The binder covers a largely helical surface of an HNH endonuclease from Actinomycetes, shown here as a sequence that may be a single domain. Two helical stretches, joined by a short loop, present a hydrophobic patch of leucine, isoleucine and tryptophan bordered by charged side chains. The binder is a nanobody, numbered sequentially along its chain rather than by an antibody scheme.

Target sequence: MSIISLPTVSSEDPSPADLAAIEREWPLIAADLDLLNAEIACLIAGPNVSALDWRRIRRAERRVLTVGRELANDSETVNEGAA

Starting nanobody: QVQLQESGGGLVQPGSSLRLSCAASGFNSDDHRMHWVRQAPGKGPEWVSSISGSGSSPNYATSVKGRFSISRDNPSKTLYLQMNSLRPEDSAVYYCAALVKYDYDDYDPYLAYRGQGTQVTVSS

A model of the two together, with the target as the first chain:
């Protein structure tokens, strides 16, 4: 039984370029979810939120910015051509 | 001065719908993720839903996904929660909330703000 791997008309099969874009964006999506979860933890803690909880938000926010900057640099330059 | 004011709660039957509103003022609400948190008597707070500052990225707790819809209207500084197919376990005081980085005293942490809440009671 042969399997045809090509969609005929703009279906949901992603192109190699689409797959690469998704993999590139995944670290930013994950970092943003970490920030959301840190915010949720503080909201649930209410008056019991600790200084460590606030530092977790700052660290997560910094990570989102760092990953976002790395994504912008990667789209300008091939970053893993030799690695 | 940061103010958040919730409205739209009430006493309804199971399966009913309600729409909650939250008026925000005193900070750049457009730049902040906004949240709904609820608290039932004798229980701790439970996160319900969040939405990005632009309004484009909603997130939901598993217990409400598919039934609740969060949205915001930035020109009017208003946050909404559309609650459909309400169940008795959804009964709680509902708060809108934001974590606001108050300007600059580096010694102050982010401040969590929420309003006085609006009561939702779902009973048969």
């Amino acid at each position: 039984m042969s399997i045809i791997s090509l969609p005929t008309v703009s279906s949901e099969d992603p192109s190699p370029a689409d797959l690469a874009a998704i993999e590139r964006e995944w670290p930013l999506i994950a970092a943003d979810l970490d920030l959301l979860n840190a915010e949720i933890a503080c909201l649930i803690a209410g008056p019991n939120v600790s200084a460590l909880d606030w530092r977790r938000i700052r660290r997560a926010e910094r990570r989102v910015l760092t990953v976002g900057r790395e994504l912008a640099n990667d789209s300008e330059t091939v970053n893993e051509g030799a690695a | 001065q940061v103010q958040l004011q919730e409205s739209g709660g009430g006493l309804v039957q199971p399966g009913s719908s309600l729409r909650l509103s939250c008026a925000a003022s005193g900070f750049n609400s457009d730049d902040h993720r906004m949240h709904w948190v609820r608290q039932a008597p004798g229980k701790g707070p439970e996160w319900v839903s969040s939405i990005s500052g632009s309004g484009s990225s909603p997130n939901y707790a598993t217990s409400v996904k598919g039934r609740f819809s969060i949205s915001r209207d930035n020109p009017s500084k208003t946050l909404y929660l559309q609650m459909n197919s309400l169940r008795p376990e959804d009964s709680a005081v509902y708060y809108c909330a934001a974590l606001v980085k108050y300007d600059y005293d580096d010694y102050d942490p982010y401040l969590a703000y929420r309003g006085q809440g609006t009561q939702v009671t779902v009973s048969s």

Every structure and outcome below comes from computation, and no affinity has been measured.

At the start, the nanobody's CDR1 meets the first helical stretch. Its Arg33 forms salt bridges with target Asp32 and Glu39 and rests against Leu36, while its His35 hydrogen-bonds to target Glu39 and touches Leu43. Asn59 in CDR2 also covers target Leu36, and framework residues Pro45 and Trp47 meet target Ile44 and Ile40, respectively. In CDR3, Leu99 sits among target Glu39, Cys42, Leu43 and Trp54. The nanobody's Tyr110 lies against target Trp54 and Ile57 and hydrogen-bonds to Glu61.

Each step edits the baseline, meaning the best nanobody so far.

## Step 1: Positions 33, 50 and 110

R33K + S50K + Y110H is predicted to diminish binding. No reliable placement emerges, so the new contacts are unknown. Lysine keeps the charge of binder Arg33 but lacks its branched guanidinium group, which may be needed to span two target carboxylates. The added charge in CDR2 and the smaller ring at 110 could also contribute.

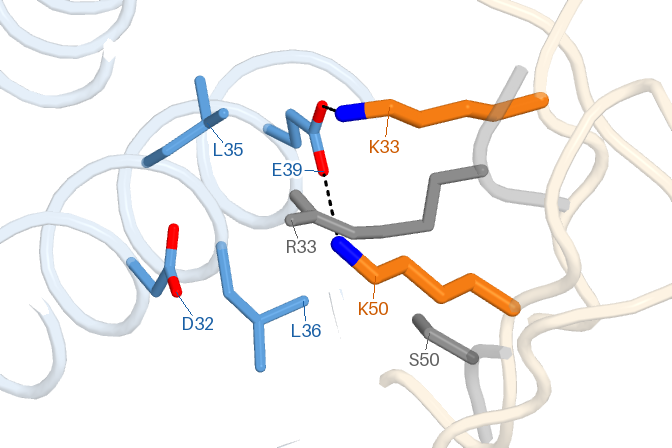
R33K and S50K near target Asp32, Leu36 and Glu39, with old side chains in gray, new ones in orange and target residues in blue. Only one of the repeated predictions is pictured each time, with dashes for its possible hydrogen bonds; the text counts only contacts that most of the models share.

## Step 2: Positions 33, 99 and 111

R33I + L99Y + L111W is computed to be unfavorable. Again the binding geometry is uncertain. Isoleucine cannot reproduce the salt bridges of binder Arg33, and tyrosine may crowd the space that binder Leu99 fills between the helices. The replaced Leu111 has no consistent target contact to lose.

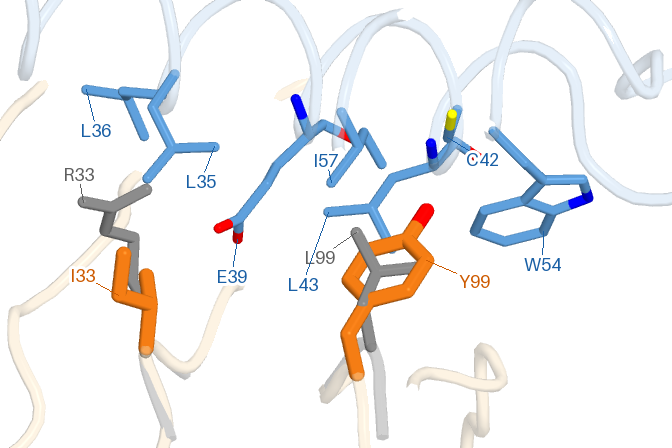
L99Y and R33I, overlaid on the baseline pose, near target Leu36, Glu39, Leu43 and Trp54.

## Step 3: Position 110

Y110I is predicted to improve binding and becomes the baseline. Isoleucine gives up the hydrogen bond to target Glu61 but retains contact with Trp54 and Ile57 and reaches Arg58. Elsewhere in CDR3, Asp106 now leans on target Arg58, and binder Asp108 gains a backbone hydrogen bond with it. The loop's closer engagement of this arginine plausibly outweighs the lost bond.

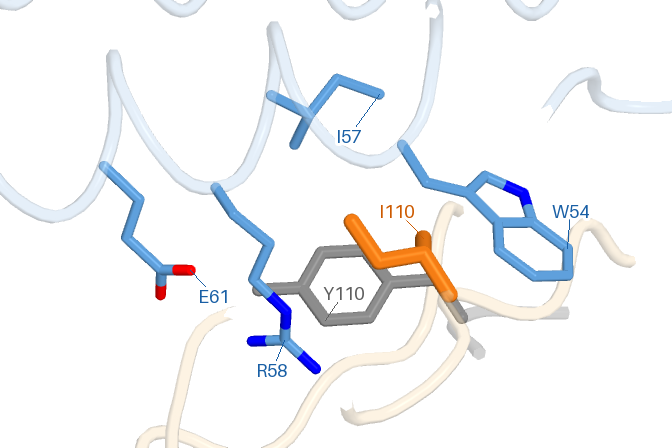
Y110I beside target Trp54, Ile57, Arg58 and Glu61.

## Step 4: Positions 101, 102 and 109

With K101R + Y102E + P109Y, predicted binding is reduced. Binder Arg101 turns a simple contact with target Glu61 into a salt bridge, but also approaches the like-charged target Arg58. Y102E loses a backbone hydrogen bond to that arginine, and P109Y loses contact with target Trp54. Binder Asp106 and Ile110 also leave target Arg58, so the new ion pair apparently cannot offset a looser CDR3.

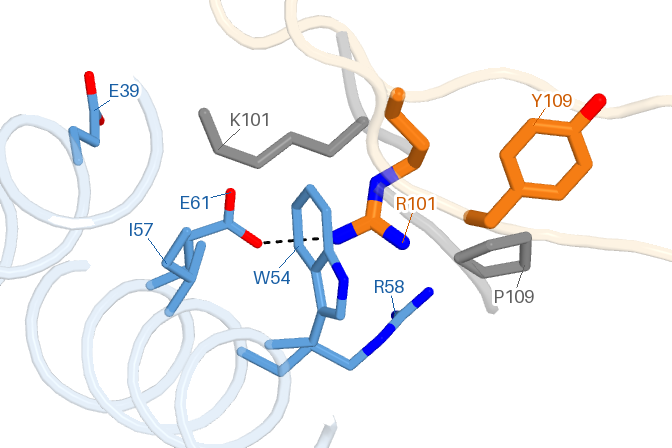
K101R and P109Y near target Trp54, Arg58 and Glu61.

## Step 5: Positions 99, 101 and 110

L99I + K101R + I110Y is predicted to boost binding, and all three edits enter the baseline. Binder Ile99 trades target Cys42 for Trp54 and Ile57 while keeping Glu39 and Leu43, thereby spanning both helices. Binder Arg101 forms a salt bridge with target Glu61, and the restored Tyr110 hydrogen-bonds to the same carboxylate.

Binder Ala97 gains contact with target Leu43, and binder Tyr107 a backbone hydrogen bond with target Arg58. Earlier contacts from binder Asp106, Pro109 and the Asp108 backbone disappear. Better filling between the helices and a double hold on the glutamate are plausible reasons, but no edit is isolated.

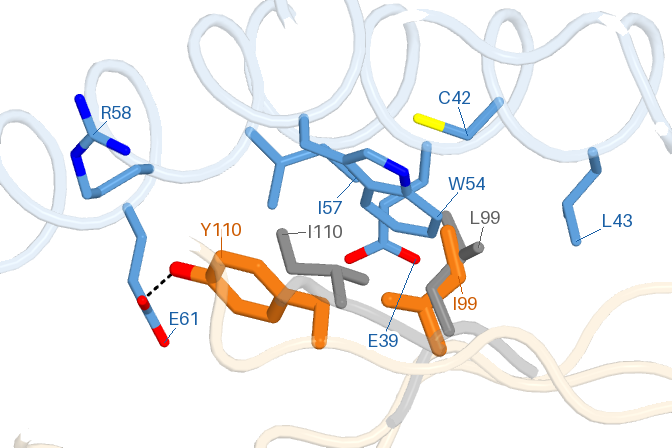
L99I and I110Y among target Leu43, Trp54, Ile57 and Glu61.

## Step 6: Positions 99, 107 and 109

I99L + Y107D + P109H is expected to hurt greatly. Leucine regains target Cys42 but loses Ile57, and binder Ala97 leaves target Leu43. Y107D loses the backbone hydrogen bond to target Arg58. Neither residue at 109 holds the target, although removing proline may loosen CDR3. These modest contact changes do not fully explain so large a loss.

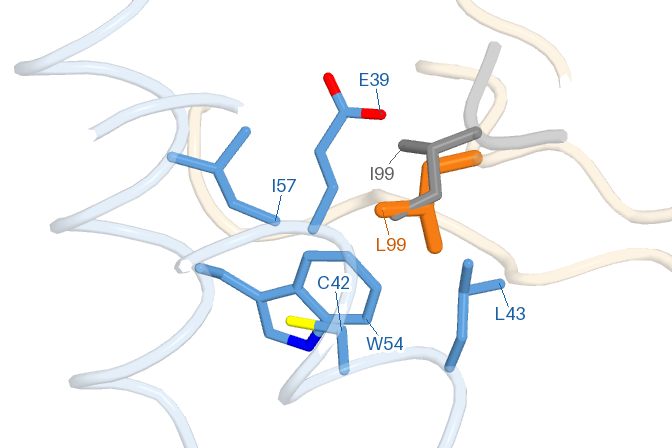
I99L among target Glu39, Cys42, Leu43, Trp54 and Ile57.

## Step 7: Positions 33, 35 and 112

R33Q + H35D + A112R is predicted to impair binding severely. The nanobody cannot be placed with confidence. Glutamine removes the charge facing target Asp32 and Glu39, while aspartate puts a negative charge where binder His35 bonded to that glutamate, so repulsion is a reasonable suspect. Arginine at 112 may also suit the hydrophobic target Leu43 and Trp54 poorly.

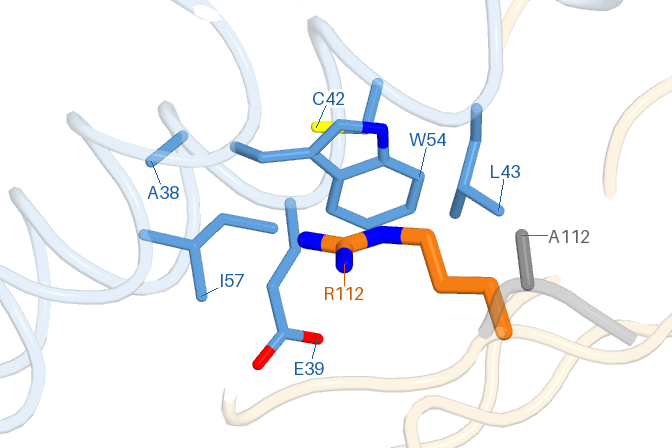
A112R, overlaid on the baseline pose, near target Cys42, Leu43 and Trp54.

## Step 8: Positions 99, 108 and 111

Predicted binding is reduced by I99L + D108P + L111E. Leucine again loses target Ile57, proline removes the salt bridge between binder Asp108 and target Arg58, and glutamate gives up a glancing contact with target Trp54. Binder Val37 also leaves target Leu43, and binder Tyr107 loses its backbone hydrogen bond. Extra contact between binder Arg33 and target Glu39 apparently does not compensate.

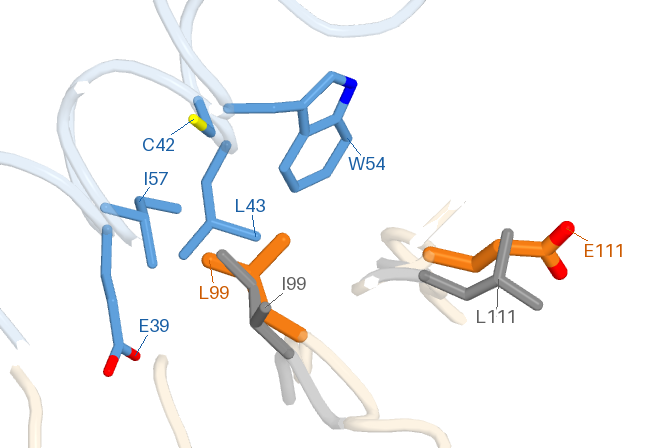
I99L and L111E near target Leu43, Trp54 and Ile57.

## Step 9: Positions 50, 101 and 111

S50G + R101D + L111Q is computed to be strongly unfavorable. The nanobody adopts a different pose, with no stable contact from positions 50 or 111. Binder position 101, formerly paired with target Glu61, now pairs with target Arg56 and lies near the like-charged target Asp34. Reversing the charge opposite a glutamate may drive this move.

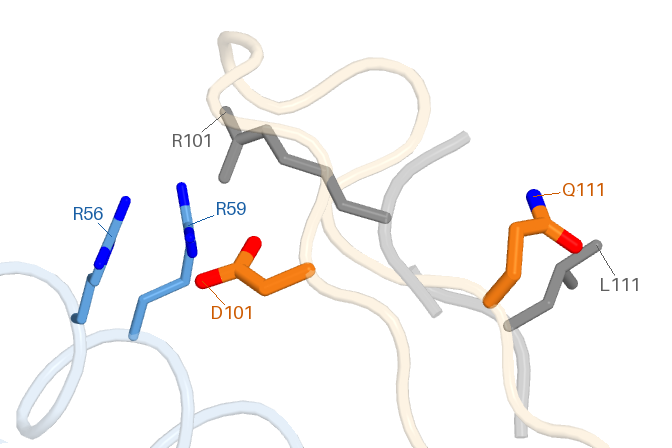
R101D and L111Q with target Arg56 and Arg59, the baseline nanobody overlaid on the new pose.

## Step 10: Position 112

A112P is predicted to diminish binding. Proline sits against target Trp54, which alanine only grazed, yet binder Val37 loses target Leu43 and binder Tyr107 loses its backbone hydrogen bond to target Arg58. Proline restricts the backbone and lacks an amide hydrogen, so its local gain may come at the cost of the surrounding fit.

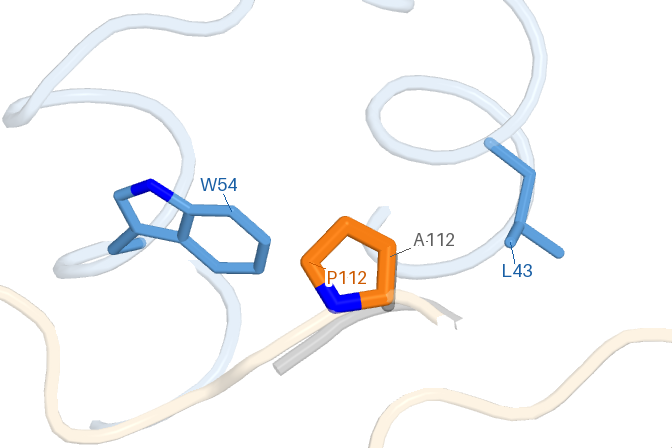
A112P beside target Leu43 and Trp54.

## Step 11: Positions 35, 59 and 101

With H35V + N59P + R101Q, predicted binding is sharply reduced. There is no dependable pose to inspect. Valine cannot supply histidine's hydrogen bond to target Glu39, glutamine cannot form a salt bridge with target Glu61, and proline may distort CDR2 beside target Leu36. The polar anchors on both helices are probably weakened together.

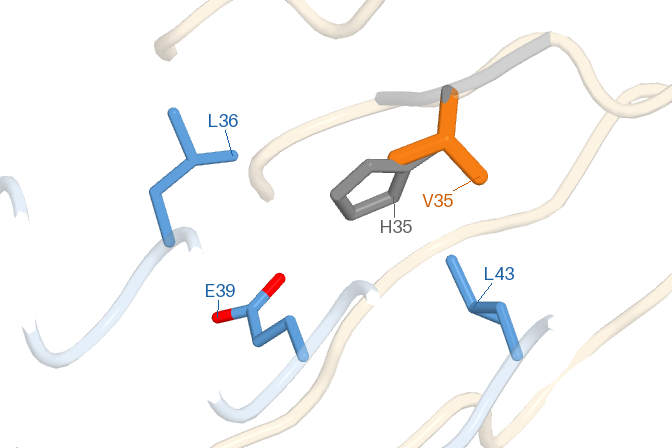
H35V, overlaid on the baseline pose, near target Leu36, Glu39 and Leu43.

## Step 12: Position 107

Y107D leaves predicted binding essentially unchanged, and the baseline keeps tyrosine. The backbone hydrogen bond to target Arg58 gives way to a marginal contact, suggesting that both the bond and the ring are dispensable. The large loss in step 6 therefore probably involves I99L, P109H or the combination of edits.

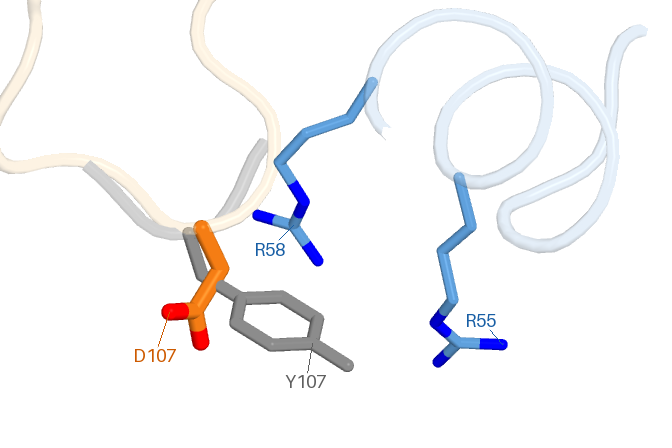
Y107D near target Arg55 and Arg58.

## Step 13: Positions 33, 110 and 112

R33I + Y110F + A112V is expected to hurt substantially. The nanobody relocates: its Ile33 meets target Asn37 and Ile40, its Phe110 meets target Asp34 and Arg63, and its Val112 meets target Trp26 and Ala30. The edits remove the groups that bonded to target Asp32, Glu39 and Glu61, which suggests that those polar links help hold the nanobody in register.

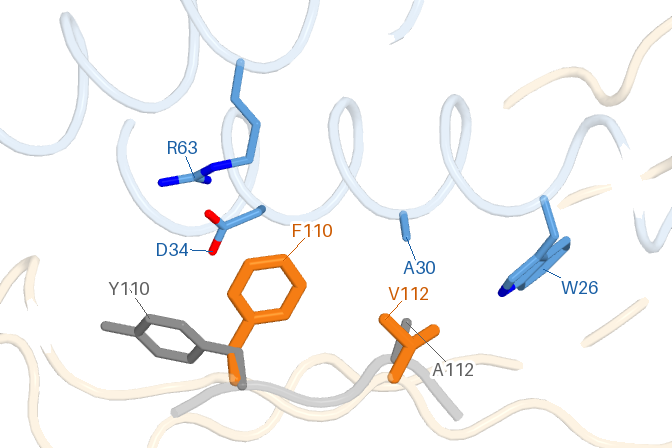
Y110F and A112V with target Trp26, Ala30, Asp34 and Arg63, the baseline nanobody overlaid on the new pose.

## Step 14: Positions 33, 50 and 107

R33W + S50M + Y107W is predicted to impair binding. In an altered pose, binder Trp33 lies on target Asn37, Ile40 and Ile44, and binder Met50 on target Leu36, Asn37 and Ile40. Binder Trp107 only brushes target Arg59. The new hydrophobic contacts seem an inadequate replacement for the original arrangement and its Arg33 salt bridges.

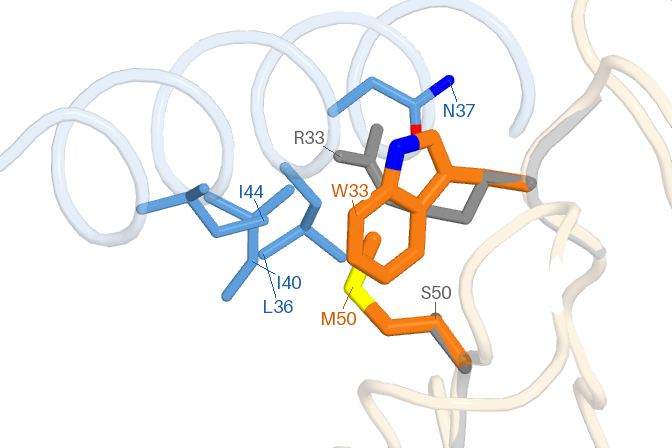
R33W and S50M with target Leu36, Asn37, Ile40 and Ile44, the baseline nanobody overlaid on the new pose.

## Step 15: Positions 33, 108 and 110

R33H + D108E + Y110H is computed to be highly unfavorable. No convincing pose is found. At 33, histidine is shorter than arginine and mostly neutral, a likely mismatch for target Asp32 and Glu39. At 110, it offers target Trp54 and Ile57 less hydrophobic surface. D108E preserves the charge facing target Arg58 but changes its reach.

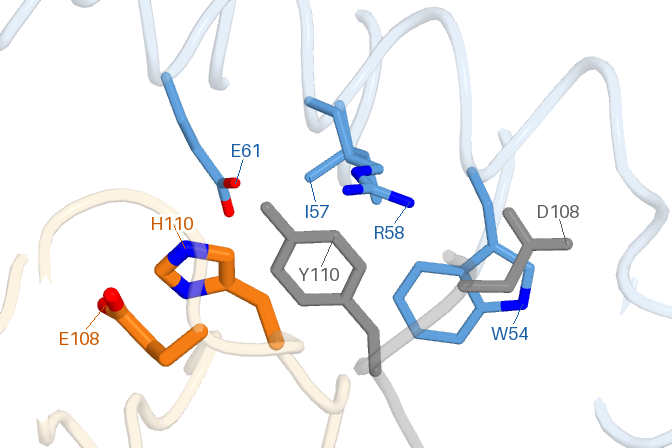
Y110H and D108E near target Trp54, Ile57, Arg58 and Glu61.

## Step 16: Positions 52, 56 and 107

Predicted binding is about unchanged by S52N + S56T + Y107D, and the edits are not kept. The two CDR2 positions make no lasting target contact before or after, which fits their tolerance. Y107D again sheds the backbone hydrogen bond to target Arg58 without evident cost.

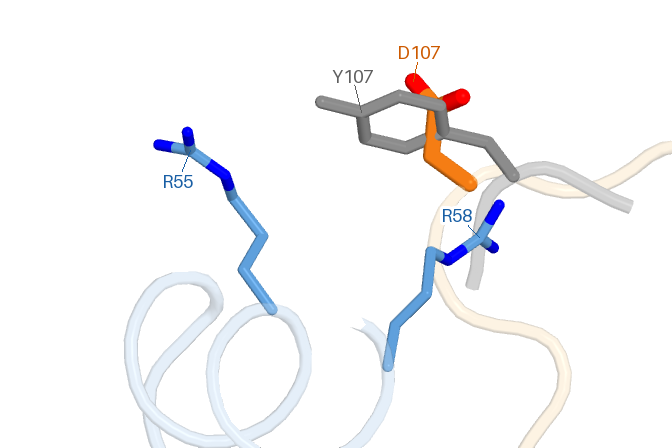
Y107D alongside target Arg55 and Arg58.

## Step 17: Positions 50, 111 and 112

S50A + L111E + A112W is expected to help and becomes the baseline. Where alanine only skimmed target Leu43 and Trp54, binder Trp112 lies against target Trp54, Gly46 and Pro47 and hydrogen-bonds to the Gly46 backbone. An indole suits this spot because it combines a broad nonpolar face with a hydrogen-bond donor.

Binder Ala50 and Glu111 remain marginal contacts, so tryptophan is the likeliest contributor, though it is not tested alone. Binder Arg33 gains packing against target Glu39 as binder His35 loses it, and framework Val37 and Pro45 release target Leu43 and Ile44.

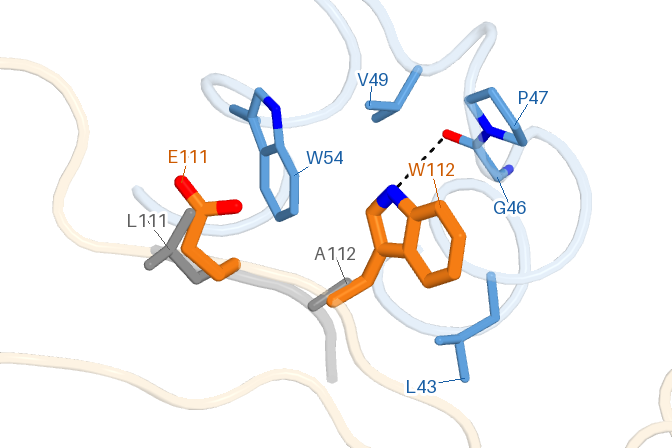
A112W and L111E near target Leu43, Gly46, Pro47 and Trp54.

## The resulting design

The best design overall carries S50A + L99I + K101R + L111E + A112W. Its predicted binding is greatly improved over the start, with moderate confidence in the modelled interface.

Final nanobody: QVQLQESGGGLVQPGSSLRLSCAASGFNSDDHRMHWVRQAPGKGPEWVSAISGSGSSPNYATSVKGRFSISRDNPSKTLYLQMNSLRPEDSAVYYCAAIVRYDYDDYDPYEWYRGQGTQVTVSS

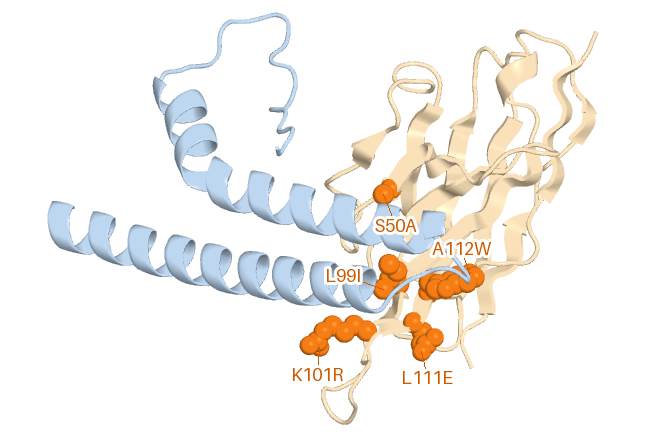
The whole final complex, with the target in pale blue, the nanobody in pale orange and side chains that differ from the start as orange spheres.

The predictions favor a hydrophobic center held between polar anchors. On one side, binder Arg33 pairs with target Asp32 and Glu39, supported by a hydrogen bond from binder His35. On the other, binder Arg101 and Tyr110 engage target Glu61. Position 110 seems chiefly to need hydrophobic bulk against target Trp54 and Ile57, since isoleucine outperforms tyrosine in the starting background.

In the center, the favored combinations place binder Ile99 between target Leu43, Trp54 and Ile57, and binder Trp112 against the target loop at Gly46 and Pro47. Binder Trp47, Asn59 and Ala97 complete the cover of target Ile40, Leu36 and Leu43, respectively. Binder positions 52, 56 and 107 tolerate some change.

The predictions argue against proline at binder position 112 and, on the weaker evidence of combined edits, against acidic residues at 35 or 101, opposite the target's glutamates. Most consistently, they favor keeping binder Arg33: every variant that replaces it, always alongside other edits, has reduced predicted binding and a shifted or uncertain pose.